Designing a minibinder against a SinR-like protein

Our target is a SinR-like protein from Gammaproteobacteria, possibly a single domain of it: MKVYQISFDLRQQRSYQALFKLLQSYANWARPLESCWVIVTNKSTGEVRDDLAKVVDADDGLLVARLWGEAAWQKLNGDAANHMTDWLKQYLNQPV

We start from a helical minibinder of 67 residues: SEERRLERTLRVLERIEARLNREEAALLAEGDPDENRLLDDVRDNQAAVMNKQYQVRRRLRRVRAAQ

Predicted complex (target, then binder):
């Protein structure tokens, strides 16, 4: 299983409901920030990018980056704060 | 003010989202999500709420920047 950070910059006044539905469809996922998701999948980086590109506008920004090793964070989404750190630590190492 | 109305809308959307998250959790505990159309409906509604939150937050940022 591979872990990806999905970051996007949505630039249009339109519905992005299909984007959020696709992001929820991954077997394991978290939303640490409003425009930042972390997903777990067997798909390649390019496959994930291509899937997401179908549900955003041509001038929206999209970054798919594989995560591994060290990461640091603070003040993540309040609804998930006590669980978000535990979830992320399953896949990443945060220094003290 | 428009700012206060948008803030109230976000609070309403947060309550709706919390209810949908509880409904999802209950349906997943029942244990056959692939065949459960109720789960699909809840997830569609969750995505719609996320989209509405995006639109309201986008508007709120513009309103605050203009002050």
């Amino acid at each position: 299983m591979k872990v990806y950070q999905i970051s996007f910059d949505l630039r249009q006044q339109r519905s992005y409901q299909a984007l959020f539905k696709l992001l929820q469809s991954y077997a394991n996922w978290a939303r640490p920030l409003e425009s930042c998701w972390v997903i777990v999948t067997n798909k390649s980086t390019g496959e994930v990018r291509d899937d997401l590109a179908k549900v955003v506008d041509a001038d929206d920004g999209l970054l798919v980056a594989r995560l591994w090793g060290e990461a640091a964070w603070q003040k993540l989404n309040g609804d998930a704060a006590n669980h978000m750190t535990d979830w992320l630590k399953q896949y990443l190492n945060q220094p003290v | 003010s428009e700012e206060r109305r948008l803030e109230r809308t976000l609070r309403v959307l947060e309550r709706i989202e919390a209810r949908l998250n509880r409904e999802e959790a209950a349906l997943l505990a029942e244990g056959d999500p692939d065949e459960n159309r109720l789960l699909d409906d809840v997830r569609d509604n969750q995505a719609a709420v996320m989209n509405k939150q995006y639109q309201v937050r986008r508007r709120l940022r513009r309103v605050r920047a203009a002050q």

All structures and binding outcomes here come from computation, and none has been measured.

The binder lays its second helix across the target. Its Asp44 forms a salt bridge with target Lys21, and its Gln46 hydrogen-bonds to target Gln24. Binder Ala47 rests against the target's Phe20 and Lys21, and binder Met50 against its Phe20 and Trp37. Further along, binder Asn51, Tyr54 and Gln55 hydrogen-bond to the backbone of a target loop running from Leu10 to Tyr16, while binder Arg61 pairs with target Glu34. Mutations are always in the binder, and each mutant is compared with its parent, the best design so far.

What happens when Q46Y replaces an amide with an aromatic ring? The modelled interface improves. Gln46 offered a hydrogen bond to target Gln24, whereas tyrosine lies against both that residue and target Trp29. Covering a tryptophan with a broad ring is plausibly worth more than an exposed hydrogen bond. Binder Glu17, on the first helix, also gains a salt bridge with target Arg31. This mutant becomes the parent.

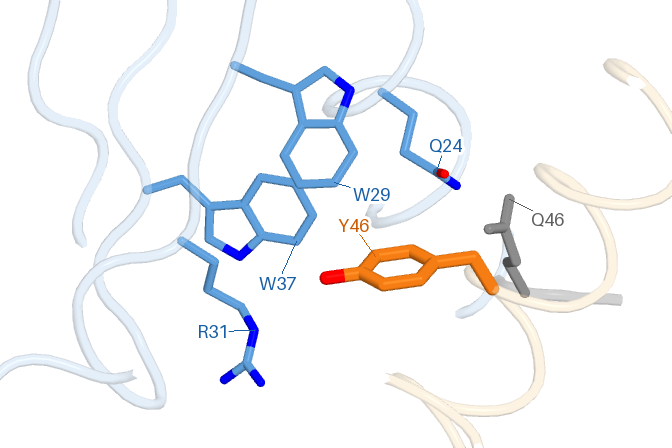
Q46Y near target Gln24, Trp29, Arg31 and Trp37, with the old side chain in gray, the new one in orange and target residues in blue. In every panel, a dashed line is a polar contact in that particular model; the text goes by what most predictions agree on, which may be fewer bonds.

Would a ring one turn along, M50H, do the same? It comes out behind in the prediction. In the parent, Met50 touches target Phe20 and Arg31. Histidine keeps Phe20, reaches Trp29 and Trp37, and hydrogen-bonds to Gln24, and other binder residues pick up contacts too. The added contacts do not explain the loss; perhaps a polar ring is costly to bury among these aromatic side chains. We keep Met50.

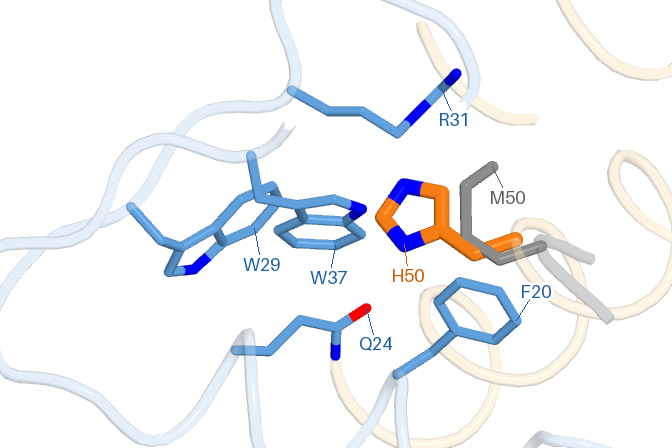
M50H with target Phe20, Gln24, Trp29, Arg31 and Trp37.

How about R43T, earlier in the second helix? The predicted loss is large. Arg43 leans on target Gln24 and hydrogen-bonds to it through its own backbone, but the threonine mutant cannot be placed reliably on the target. Threonine has a backbone too, so the likelier trouble is its shorter reach or its branched shape, which suits helices poorly. Arginine stays.

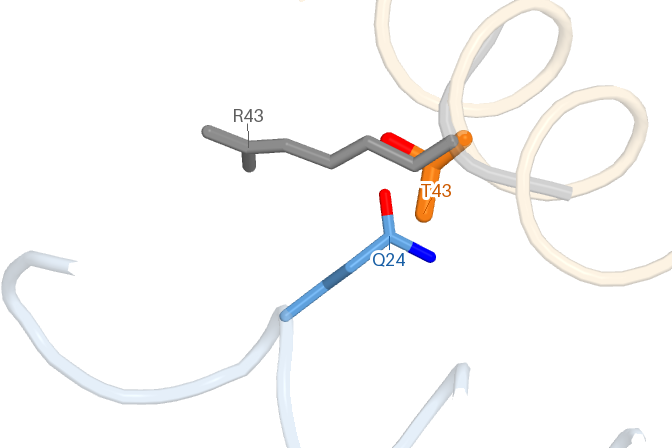
R43T laid onto the parent's pose, beside target Gln24.

Does one extra methylene, D44E, matter? Computed binding is about the same. Glutamate preserves the aspartate's salt bridge with target Lys21, lies along that lysine and adds a hydrogen bond to target Gln17. Such exposed polar contacts compete with water, which may be why they bring no clear benefit. The parent is unchanged.

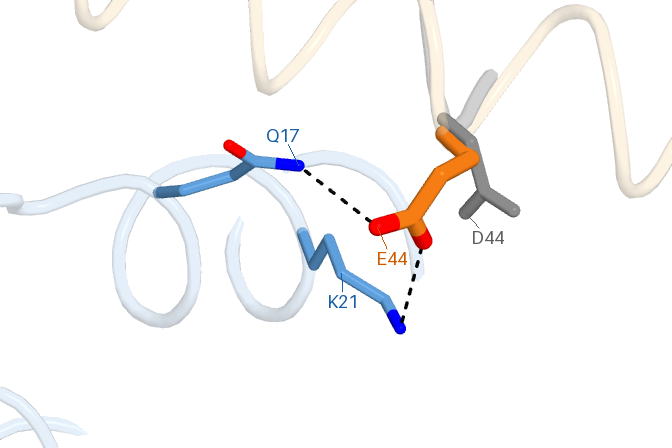
D44E with target Gln17 and Lys21.

What if we put amides at two separate sites, Y46Q/R58N? The modelled interface deteriorates sharply, and no dependable pose emerges. Returning to Gln46 gives up the ring that covered target Gln24 and Trp29, while asparagine shortens an arginine that only grazed target Arg11, Gln12 and Gln13. Undoing the earlier gain probably accounts for some of the drop, but R58N is not tested alone. Neither mutation is kept.

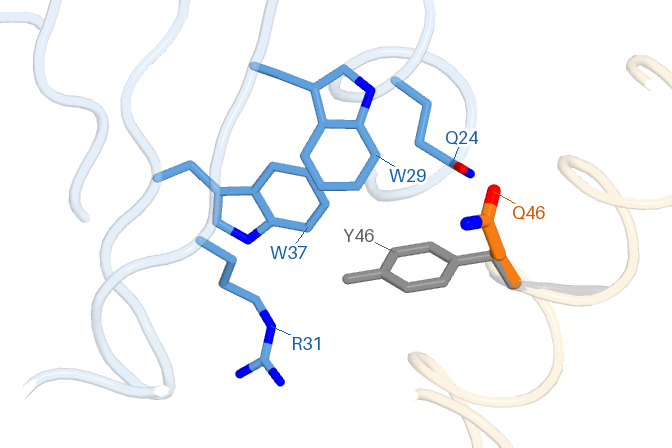
Y46Q laid onto the parent's pose, with target Gln24, Trp29, Arg31 and Trp37.

Are the modest substitutions A47T/R61K tolerated? They are predicted to impair binding severely, leaving the binder's placement uncertain. Ala47 fits against target Phe20 and Lys21, where a branched threonine may be crowded. Lysine retains the charge with which Arg61 paired with target Glu34, but changes its reach and geometry. Either could be responsible, and we discard both.

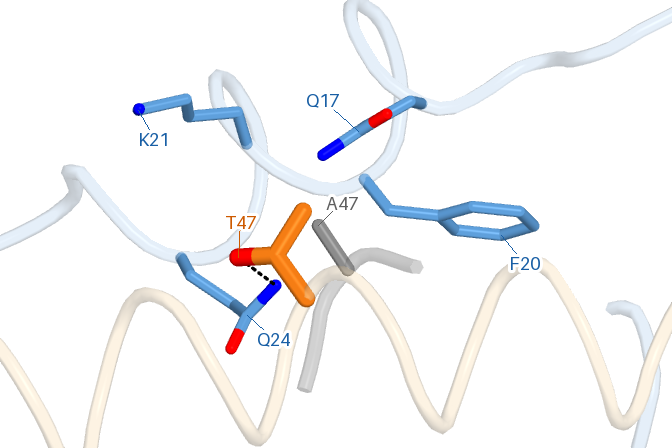
A47T with target Gln17, Phe20, Lys21 and Gln24.

Can one ring stand in for another in Y54H? Computed binding goes down steeply. Tyr54 nestles against target Leu10 and Tyr16 and hydrogen-bonds to the backbone of Leu10 and Gln12. With histidine, the prediction finds no trustworthy arrangement. The smaller ring probably cannot both fill this space and reach the loop backbone, so tyrosine remains.

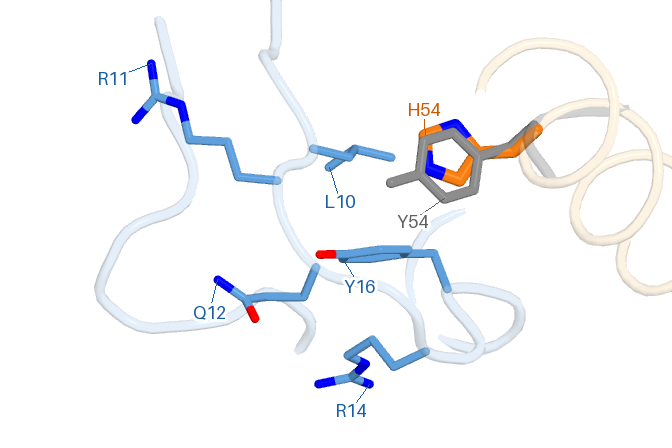
Y54H laid onto the parent's pose, with target Leu10, Arg11, Gln12, Arg14 and Tyr16.

What does M50L/N51D do in the middle of the interface? It gives a predicted gain. Leucine keeps methionine's contacts with target Phe20 and Arg31 and adds Trp37. Aspartate, like asparagine, touches target Ser15, Gln17 and Phe20 and hydrogen-bonds to the Tyr16 backbone; it lies less against Tyr16 but gains a hydrogen bond to Ser15. A compact nonpolar group should suit the aromatic patch, and a carboxylate the loop's hydrogen-bond donors, though we cannot divide the credit. Both mutations enter the parent.

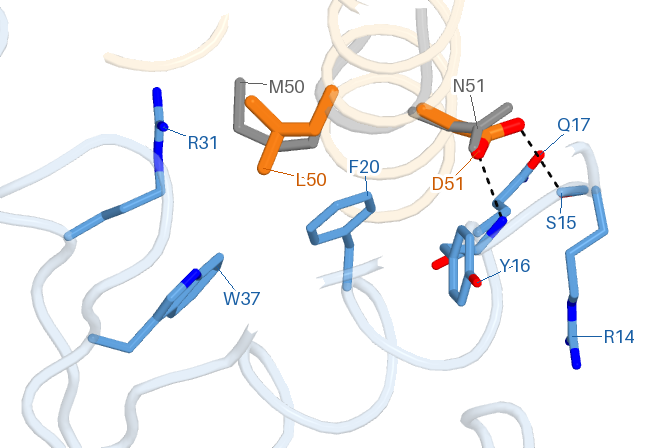
M50L/N51D with target Arg14, Ser15, Tyr16, Gln17, Phe20, Arg31 and Trp37.

Suppose we shrink one residue and lengthen its neighbour, with Y46S/A47K? The mutant falls far behind in the prediction and has no convincing docked position. Serine cannot cover target Gln24 and Trp29 as tyrosine does. Lysine brings bulk and positive charge to where alanine sat against target Phe20 and Lys21. Both are plausible causes, and neither mutation goes forward.

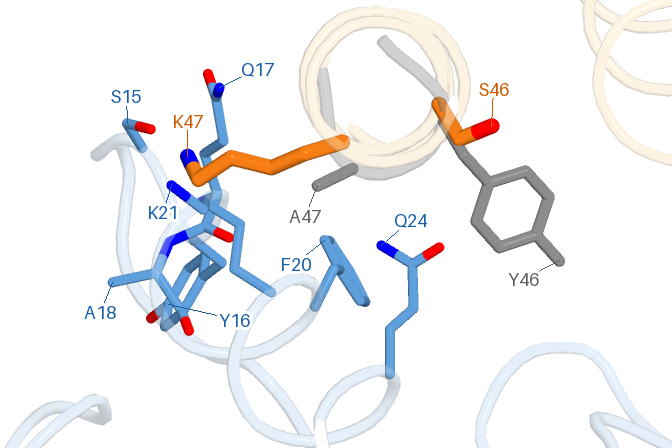
Y46S/A47K laid onto the parent's pose, with target Ser15, Tyr16, Gln17, Ala18, Phe20, Lys21 and Gln24.

Is there room for a longer side chain in A48Q? Yes, though predicted binding hardly moves. Ala48 just brushes target Gln17, and glutamine makes fuller contact with it. This position seems to lie at the rim, where a side chain can grow without burying much. We stay with alanine.

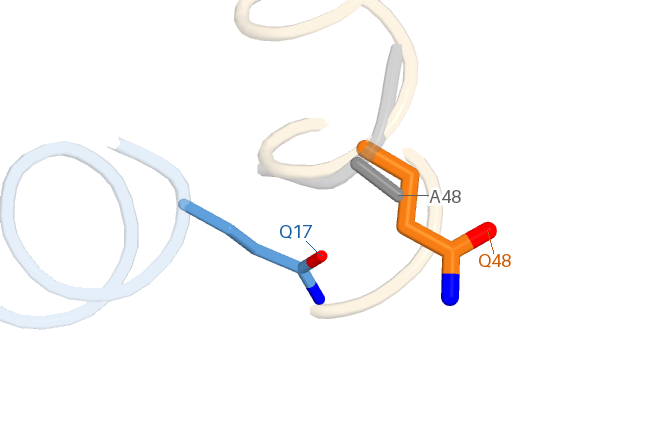
A48Q beside target Gln17.

How do a bigger ring and an acid fare in Y46W/L50E? The result is a heavy predicted loss, with the binding mode left unresolved. Tryptophan might not fit where tyrosine meets target Gln24 and Trp29. Glutamate puts a charge where leucine touched target Phe20, Arg31 and Trp37, and burying it could be expensive even with an arginine nearby. The pair gives no verdict on tryptophan alone, and the parent stands.

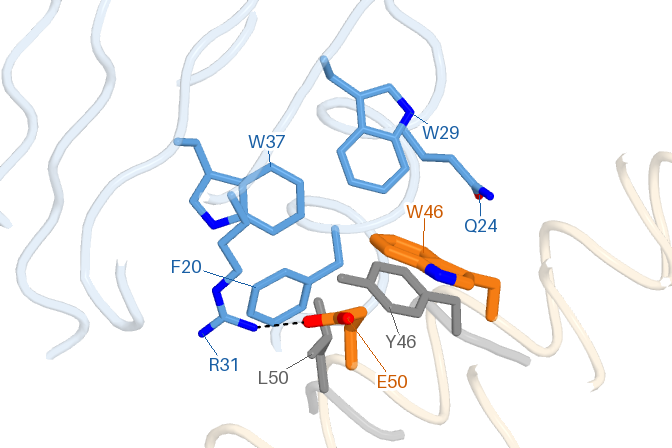
Y46W/L50E with target Phe20, Gln24, Trp29, Arg31 and Trp37.

And opposite charges side by side, Y46D/A47K? Computed binding drops a long way, and the model cannot settle the binder on the target. Aspartate removes the ring from target Gln24 and Trp29, while lysine again replaces the alanine facing target Phe20 and Lys21. Both mutants containing Lys47 also lose Tyr46, so we cannot separate these effects. The pair is dropped.

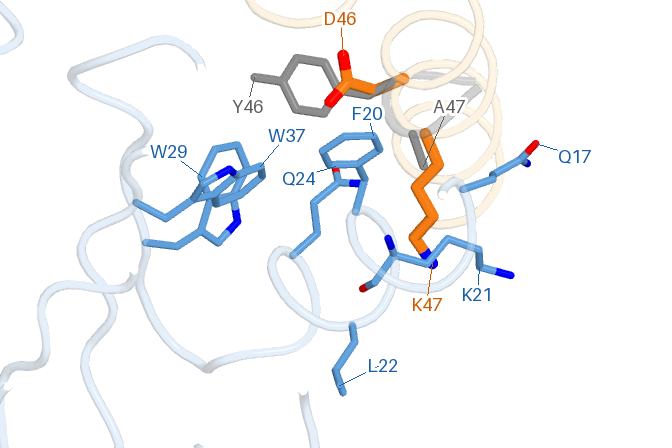
Y46D/A47K laid onto the parent's pose, with target Gln17, Phe20, Lys21, Leu22, Gln24, Trp29 and Trp37.

What follows from reversing a charge with R58E? The modelled interface deteriorates. In this parent, Arg58 hydrogen-bonds to the backbone of target Arg11 and runs along Gln12 and Gln13. Glutamate scarcely reaches Gln13, and binder Gln55 loses its hydrogen bond to the backbone of target Arg14. The loss may reflect poorer coverage of the loop more than charge itself. Arg58 is retained.

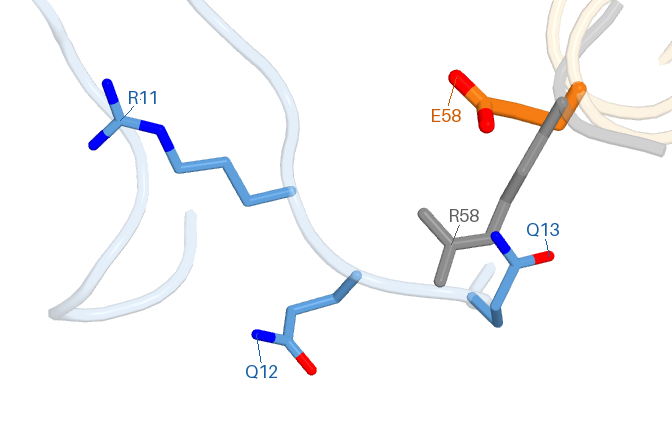
R58E with target Arg11, Gln12 and Gln13.

Can glutamine and leucine serve in R43Q/Y46L? This pair is predicted to impair binding greatly. Arg43 and Tyr46 both sat firmly against target Gln24; their replacements only skim it, and leucine misses target Trp29. Further away, binder Tyr54 loses its hold on target Tyr16 and the Gln12 backbone, and binder Arg58 leaves target Gln13. Loosening one end may shift the whole helix. We keep neither change.

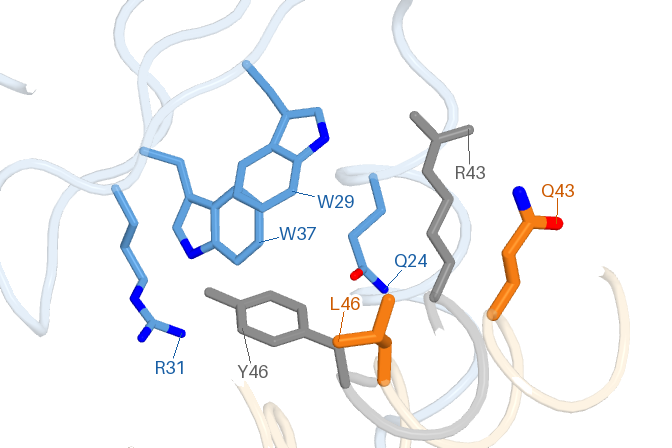
R43Q/Y46L with target Gln24, Trp29, Arg31 and Trp37.

What about adding hydrophobic bulk with A47L/Q55W? Computed binding goes down drastically, and no credible complex is found. Leucine may be too large for alanine's place against target Phe20 and Lys21. Tryptophan removes the amide that hydrogen-bonded to the backbone of target Arg14. We cannot tell which matters more, and both are set aside.

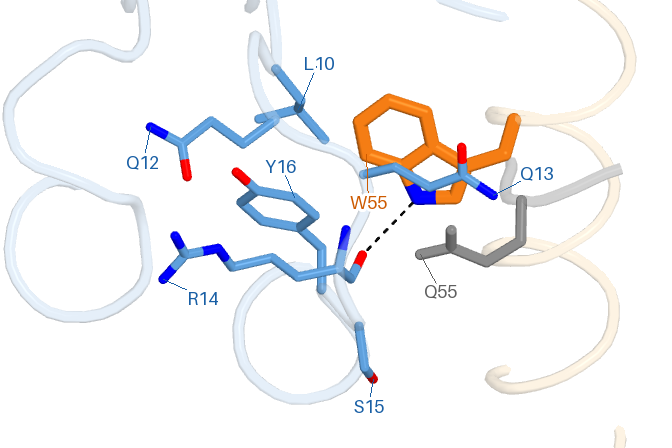
Q55W with target Leu10, Gln12, Gln13, Arg14, Ser15 and Tyr16.

Where does L50T/R58K leave us? Far behind the parent in the prediction. Threonine touches target Phe20 but loses leucine's contacts with Arg31 and Trp37. Lysine trades arginine's broad contact with the target loop for a hydrogen bond to the Gln12 backbone. Binder Tyr54 shifts from target Tyr16 and Gln12 toward Phe8 and Phe20, and binder Arg43 loses its backbone bond to target Gln24. The two smaller side chains seem to let the helix reseat less favorably, so the parent stays.

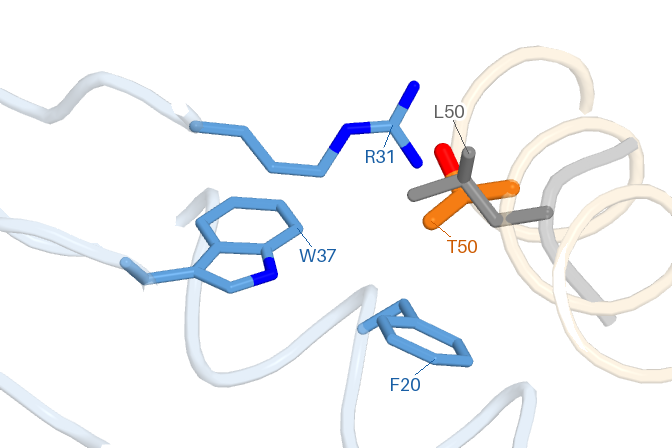
L50T with target Phe20, Arg31 and Trp37.

What happens with a mutation in each of the first two helices, E24R/R58Y? We get a large predicted gain. On the first helix, binder Glu24 hardly met target Trp29, whereas arginine lies against it, a contact that could benefit from attraction between a cation and an aromatic ring. Tyr58 gives up the hydrogen bond to the target Arg11 backbone but keeps contact with Gln12 and Gln13, perhaps as a more rigid cover. The salt bridge from binder Asp44 to target Lys21 disappears, so it is evidently dispensable here. Either mutation may drive the gain, and both are kept.

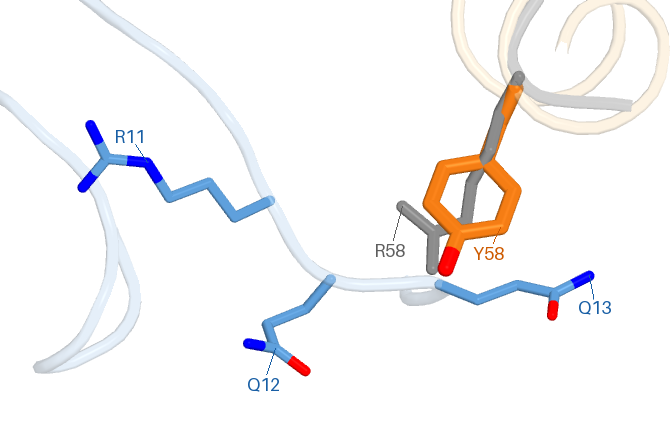
R58Y with target Arg11, Gln12 and Gln13.

That mutant is the best overall, carrying E24R/Q46Y/M50L/N51D/R58Y. It has a confidently modelled interface and is predicted to bind far better than the starting design: SEERRLERTLRVLERIEARLNRERAALLAEGDPDENRLLDDVRDNYAAVLDKQYQVRYRLRRVRAAQ

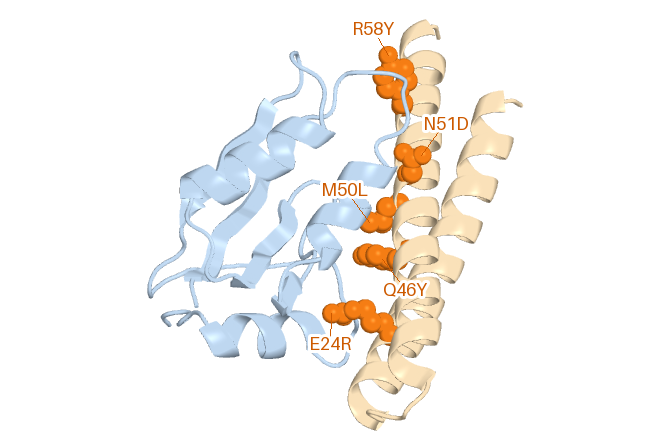
The final complex, with the target in pale blue, the binder in pale orange and side chains that differ from the start as orange spheres.

So what does this target want? On its aromatic patch of Phe20, Trp29 and Trp37, the predictions favor a binder with tyrosine at 46 and a nonpolar side chain such as leucine at 50. A long arginine at 43 rests against target Gln24. Alanine at 47 looks safest, although larger residues were only tried alongside other mutations.

At the target's loop, the predictions favor tyrosine at binder position 54, which supplies both packing and backbone hydrogen bonds, flanked by the polar Asp51 and Gln55. Tyr58 covers the loop and Arg24 extends the binder onto target Trp29, with their benefit established only as a pair. At the edges of the final model, binder Glu17 and Arg57 form salt bridges with target Arg31 and Glu34, respectively, while the changes tried at 44 and 48 make little difference.

The predictions argue against shortening the side chains at 43, 46 and 54, placing polar groups at 50 or an acid at 58, and probably against crowding 47. They favor a close fit to the aromatic patch and the loop over simply collecting more contacts.